A minibinder against a bacterial FERM domain-containing protein

Target sequence: MLDIERQAMQMLLAGDHPALETLRQQFEQCHVLARDITDVGFFATFEVRRDAPRIHSRQRLVIGDVCADVERLADGCGFLLFVDDGLLQMLECHLWGGDSLPPNARYTRFYYVHRRPPPRVTKTQKRDVEALYSLLEM

Starting binder sequence: MTKEEKIKQIIKALVERLKQEPENIDWIFDVYKEYFVDGFYSDLTDEDYEEIKKEALKEFKELLKKQ

The site on the target is a patch of strands, bearing the nonpolar V62, L80, F82 and F43 beside E92 and H94, bordered by loops that carry V40, R60, W96 and V121. The 67-residue binder meets it with its first two helices and adjoining loops. All structures and binding outcomes here come from computation, not experiment. Each candidate alters the best design so far and replaces it only if predicted to bind better.

Candidate 1. Y32M/F40V likely makes the binder far weaker than the starting design. No reliable pose emerges, so the new contacts are unknown. Previously, binder Y32 in helix 2 hydrogen-bonds to target E92, and binder F40, in the loop after that helix, rests against target C67, W96, V113, R115 and V121. Methionine lacks the hydroxyl and valine the reach, so either loss could be responsible.

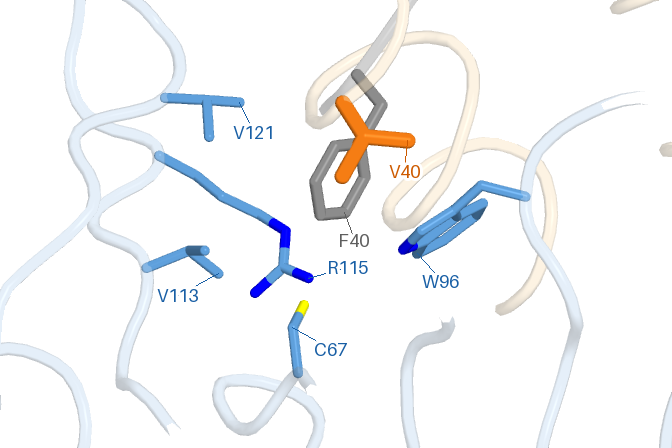
F40V beside target C67, W96, V113, R115 and V121, with the old side chain gray, the new one orange and target residues blue. The close-ups each come from a single predicted structure, whose polar contacts are dashed; the text goes by what most predictions agree on, which may be fewer bonds.

Candidate 2. The modelled interaction of N24S/Y35F/F40E loses strength against the starting design. Binder S24, in the loop between the first two helices, gains a hydrogen bond to target R60. In helix 2, binder F35 still touches target L80, H94 and W96 but cannot keep the tyrosine's hydrogen bond to H94. Binder E40 trades aromatic packing for a negative charge near target D75, a plausible source of repulsion.

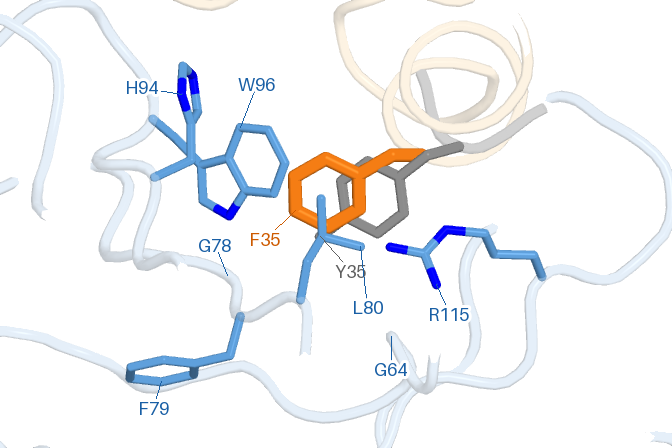
Y35F with target G64, L80, H94 and W96.

Candidate 3. On the computed evidence, Q20I/Y41E is a loss for binding. Binder Q20 in helix 1 hydrogen-bonds to target D36 and touches F43 and M90; isoleucine, with no polar group, lies against target R60 instead. Binder loop residue 41 gives up its packing on target W96 for a hydrogen bond to the G97 backbone. The whole pose shifts, which obscures each substitution's share.

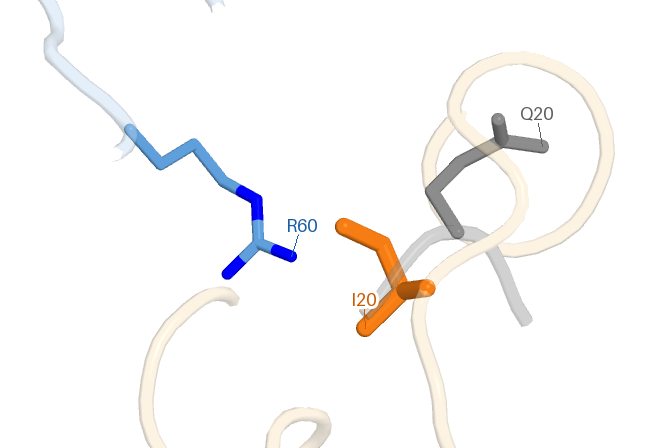
Q20I near target R60, with the old binder laid onto the new pose.

Candidate 4. In the prediction, Q9F/W27F appears to boost binding, and both substitutions are kept. Binder Q9 in helix 1 offers a hydrogen bond to the target L95 backbone, whereas F9 spreads its ring over target V40, L95, W96 and G98. Burying this surface may be worth more than the lost bond. In helix 2, binder F27 retains the tryptophan's partners, target R60, V62 and F82. Binder R17 also gains a salt bridge to target E92.

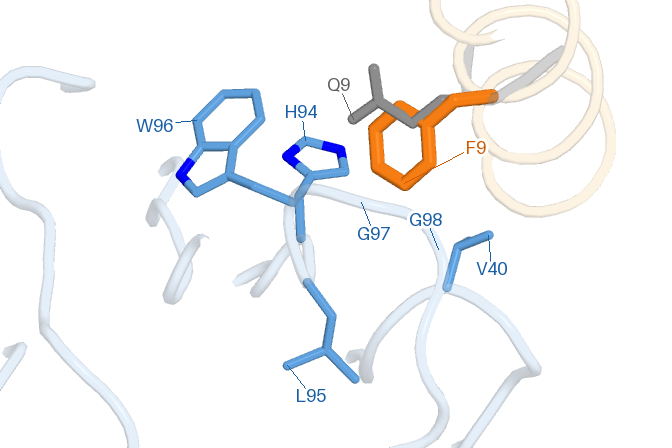
Q9F among target V40, L95, W96 and G98.

Candidate 5. The predicted binding outlook for F40P/S42N is negative. Of the hollow that binder F40 occupies, proline reaches only target W96, and its ring also constrains the loop backbone. Binder N42, in the same loop, touches target P119 as the serine does. Hydrogen bonds appear elsewhere but apparently do not repay the lost packing.

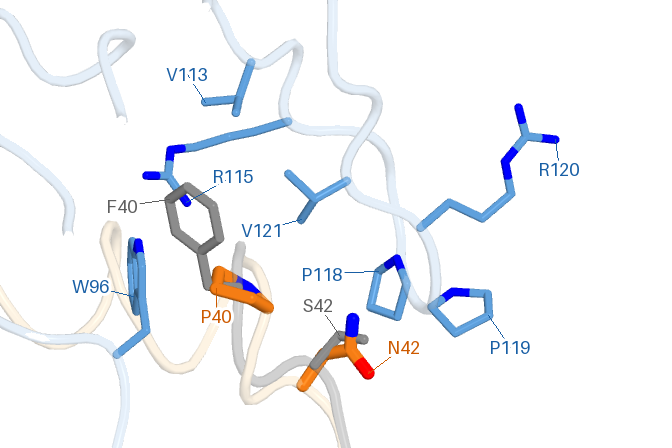
F40P and S42N near target W96, V113, P119 and V121.

Candidate 6. F9Y/E21H likely makes a looser binder than the best design so far. Binder Y9 hydrogen-bonds to the backbone of target V40 and L95 but no longer packs against L95 or W96. Just after helix 1, binder E21 forms a salt bridge with target R60 and a hydrogen bond with Q89; the mostly neutral histidine forfeits both and leans on target M90. Either exchange could explain the decline.

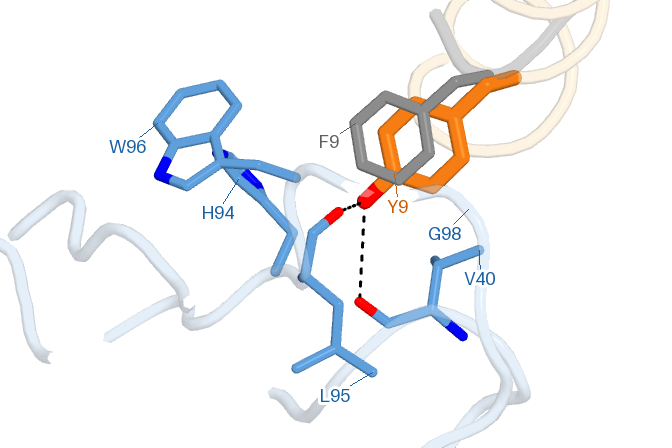
F9Y with target V40, L95, W96 and G98.

Candidate 7. The E34L/G39S/F40M variant is predicted to keep about the strength of the best design so far, and is not adopted. Binder L34 in helix 2 loses the glutamate's salt bridge to target R116, while binder S39 in the loop gains a hydrogen bond to target R115. Binder M40, long and nonpolar, holds target W96 and V121 but covers less than phenylalanine. Gains and losses may cancel.

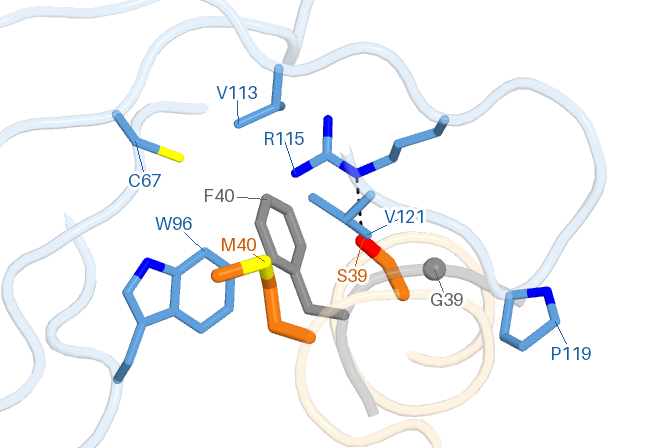
F40M and G39S beside target W96, R115 and V121.

Candidate 8. As modelled, L14I/Y35V/S42N is a gain for binding, and all three substitutions are carried forward. Binder V35 keeps target L80 and W96 while relinquishing the tyrosine's contacts with G64, H94 and R115. Binder residue 14 in helix 1 has no lasting target contact in either form, and binder N42 leaves target P119. The contacts do not explain the gain, although a compact residue 35 might let helix 2 sit more comfortably.

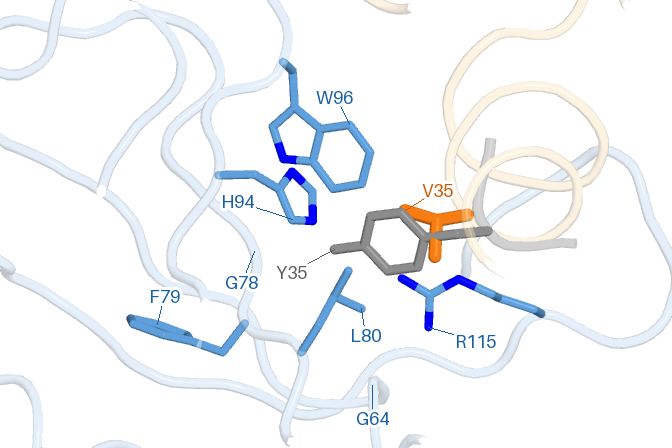
Y35V with target G64, L80, H94, W96 and R115.

Candidate 9. According to the calculation, K61N/K66S appears neutral for binding, and the lysines stay. Binder residue 61 lies in helix 3 and residue 66 in the tail beyond it. Neither engages the target before or after, consistent with these charges mattering little to recognition.

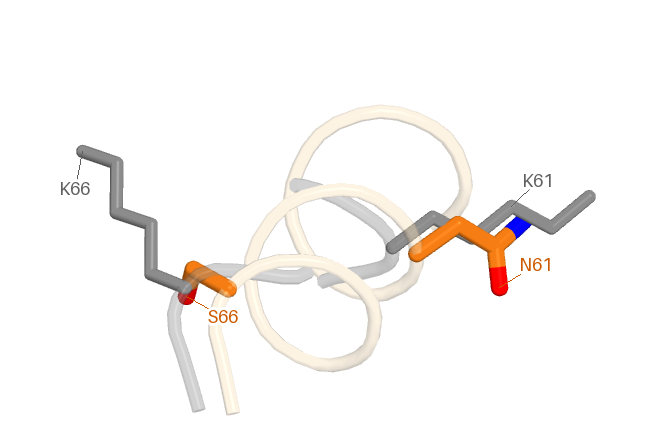
K61N and K66S, with no target residue near enough to be drawn.

Candidate 10. The computed binding outlook for E16Y/V31M/F40V is strongly negative. Binder Y16 in helix 1 keeps the glutamate's packing on target T38, V40 and F43, removes a negative charge near D36 and hydrogen-bonds to D39. Binder M31 in helix 2 moves from target V62 to L80 and F82. At binder position 40, valine keeps target W96 but loses D75. These changes hardly account for so large a fall, though both candidates with F40V fare very poorly.

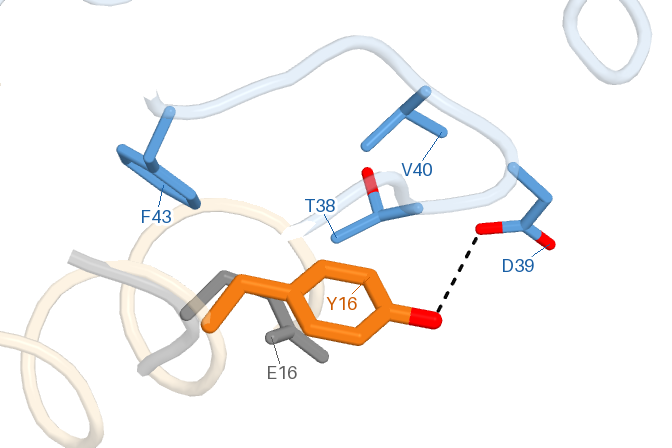
E16Y against target T38, D39, V40 and F43.

Candidate 11. F9Q/N24S is expected to loosen binding relative to the best design so far. The restored binder Q9 hydrogen-bonds to the backbone of target L95 and G97 but gives up the ring's packing on L95 and W96. Binder S24 exchanges packing on target R60 for a hydrogen bond, and binder K12 loses its salt bridge to target D39. Read with candidate 4, this suggests that polar bonds at position 9 do not replace a phenyl ring.

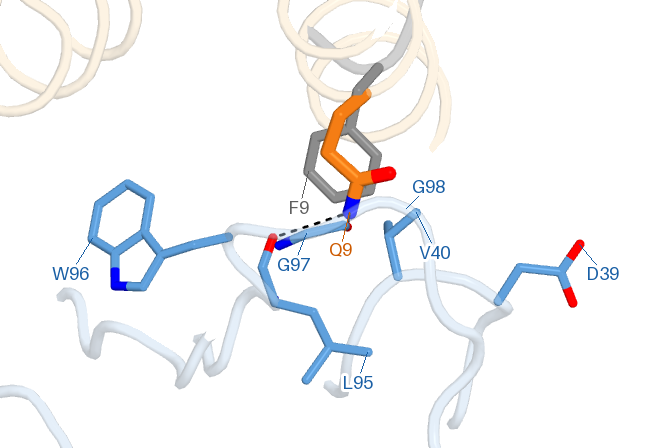
F9Q with target V40, L95, W96 and G97.

Candidate 12. The predicted interaction of R17L/N24H/F40I loses strength against the best design so far. Binder L17 in helix 1 removes a positive charge near target R60 and keeps F43 and F82, but lacks the arginine's reach to M90. Binder H24 adds a hydrogen bond to target R60, while binder I40 only grazes target D75 and W96. Thinner packing at positions 17 and 40 is a plausible cost.

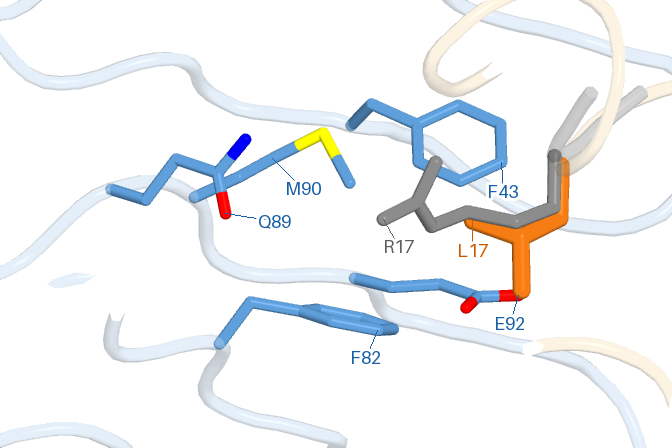
R17L beside target F43, F82 and M90.

Candidate 13. By the model's account, E21H/Y32M/F40M is a large loss for binding. Binder H21 again forfeits the bonds to target R60 and Q89. Binder M32 loses the tyrosine's hydrogen bond to target E92 and its packing on L80, finding no stable partner. Binder M40 touches target W96 and V121, as in the neutral candidate 7, so suspicion falls mainly on positions 21 and 32.

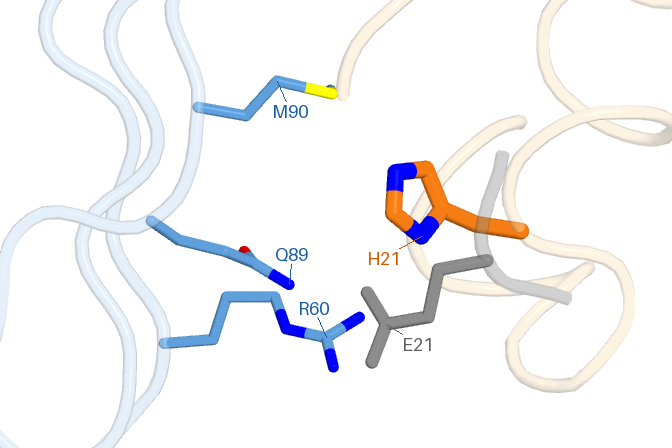
E21H near target R60, Q89 and M90.

Candidate 14. In the calculation, F9M/A13G/V35M appears to compromise binding severely. Binder M9 covers much of the ring's footprint but misses target W96. Binder G13 lacks the alanine methyl that rests on target V40, and glycine may also destabilize helix 1. Binder M35 keeps target L80 and W96 and extends to R115, so added reach there does not rescue the combination.

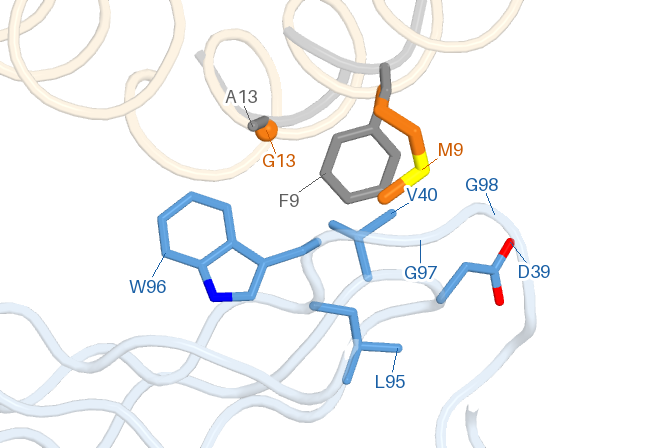
F9M and A13G with target V40, L95, W96 and G97.

Candidate 15. For F9W/A13F/D38W, the modelled binding outlook is negative. Binder W9 extends to target G98 and D99 and hydrogen-bonds to the loop backbone, but leaves W96. Binder F13 reaches beyond target V40 to F43, E92 and H94. At the end of helix 2, binder W38 meets target P118, where the aspartate only skims P119. The added bulk may unseat the binder, whose N24 and F27 lose contact with target R60 and L61, respectively.

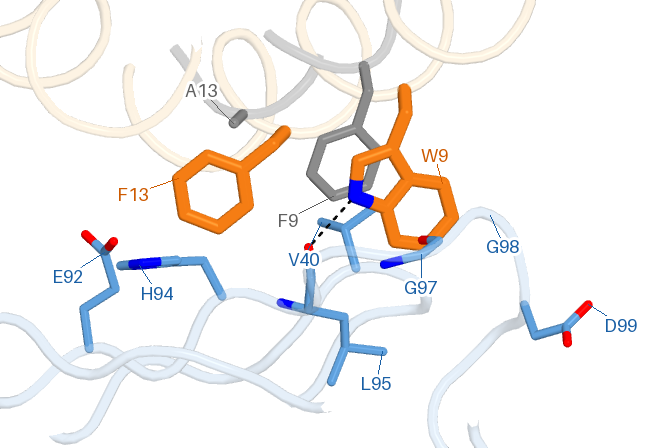
F9W and A13F among target V40, E92, H94, L95 and D99.

Candidate 16. F9D/A13S/E21D likely leaves the binder looser than the best design so far. Binder D9 and S13 scarcely meet the surface around target V40 that their nonpolar predecessors cover, perhaps because such polar groups are costly to strip of water. Binder D21 keeps the charge and the hydrogen bond to target Q89 but, one carbon shorter than glutamate, loses the salt bridge to R60.

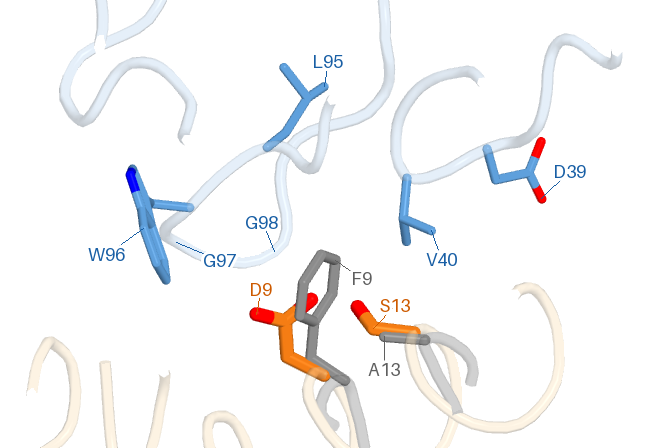
F9D and A13S near target V40, L95, G97 and G98.

Candidate 17. The computed interaction of A13V/N24S/D38G gains strength over the best design so far, and all three substitutions are kept. Binder V13 adds target H94 to the alanine's contact with V40, plausibly filling space without crowding it. Binder S24 withdraws to the fringe of target R60, and binder G38 only brushes target R115 and V121. Elsewhere, binder V31, Y32 and F40 gain packing on target F82, E92 and V121, respectively. Valine is an appealing explanation, but its effect is not isolated.

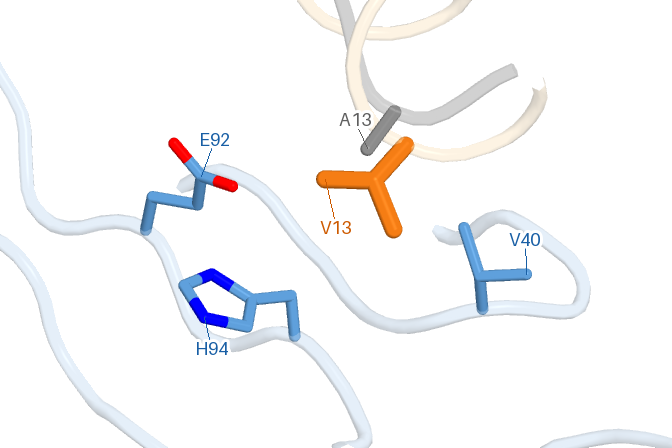
A13V with target V40, E92 and H94.

Candidate 18. Judged by the prediction, V13A/V35Y/N42S is a large loss for binding. All three restore starting residues. Binder A13 loses target H94 and nearly loses V40. Binder Y35 hydrogen-bonds to the backbone of target V62 and G64 but leaves W96. Binder S42 gives up the packing and backbone hydrogen bond that N42 by now makes with target P119. The result supports the earlier substitutions as a group.

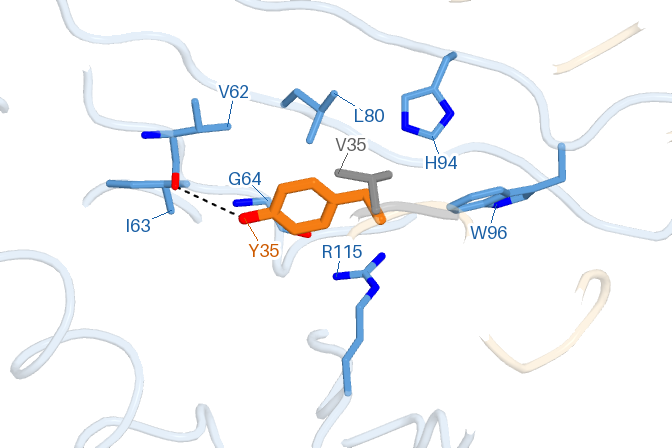
V35Y with target V62, G64, L80, W96 and R115.

The best design overall is candidate 17, which carries Q9F/A13V/L14I/N24S/W27F/Y35V/D38G/S42N. It is predicted to bind far better than the starting design, with a confidently modelled interface.

Final binder sequence: MTKEEKIKFIIKVIVERLKQEPESIDFIFDVYKEVFVGGFYNDLTDEDYEEIKKEALKEFKELLKKQ

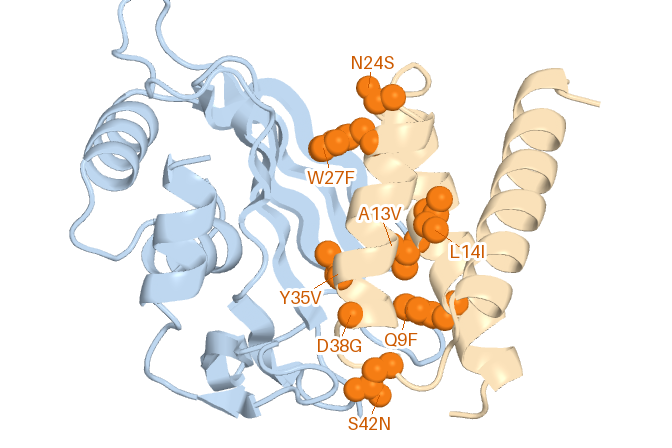
The final complex, with the target pale blue, the binder pale orange and side chains that differ from the start as orange spheres.

The predictions favor fitted nonpolar packing, flanked by well-placed polar bonds. In helix 1, they favor phenylalanine at binder position 9, against target V40, L95 and W96, and a small branched residue at 13, against target V40 and H94. Binder R17 supplies a long side chain across target F43, F82 and M90. In helix 2, binder F27, V31 and a compact V35 cover target V62, F82 and L80, while binder F36 and Y41 flank target W96. Binder position 40 suits a large nonpolar residue reaching target W96 and V121, with phenylalanine retained and methionine tolerated in one combination. The favored polar partners are binder E21 for target R60 and Q89, binder Y32 for target E92, and probably binder K12 for target D39 and N42 for the target P119 backbone.

The predictions disfavor short, branched or acidic residues at binder position 40, polar or oversized ones at 9 and 13, glycine at 13, bulk at 35, and removal of the polar bonds at 21 and 32. Because substitutions always come in groups here, each preference is an inference, firmest where it recurs across candidates.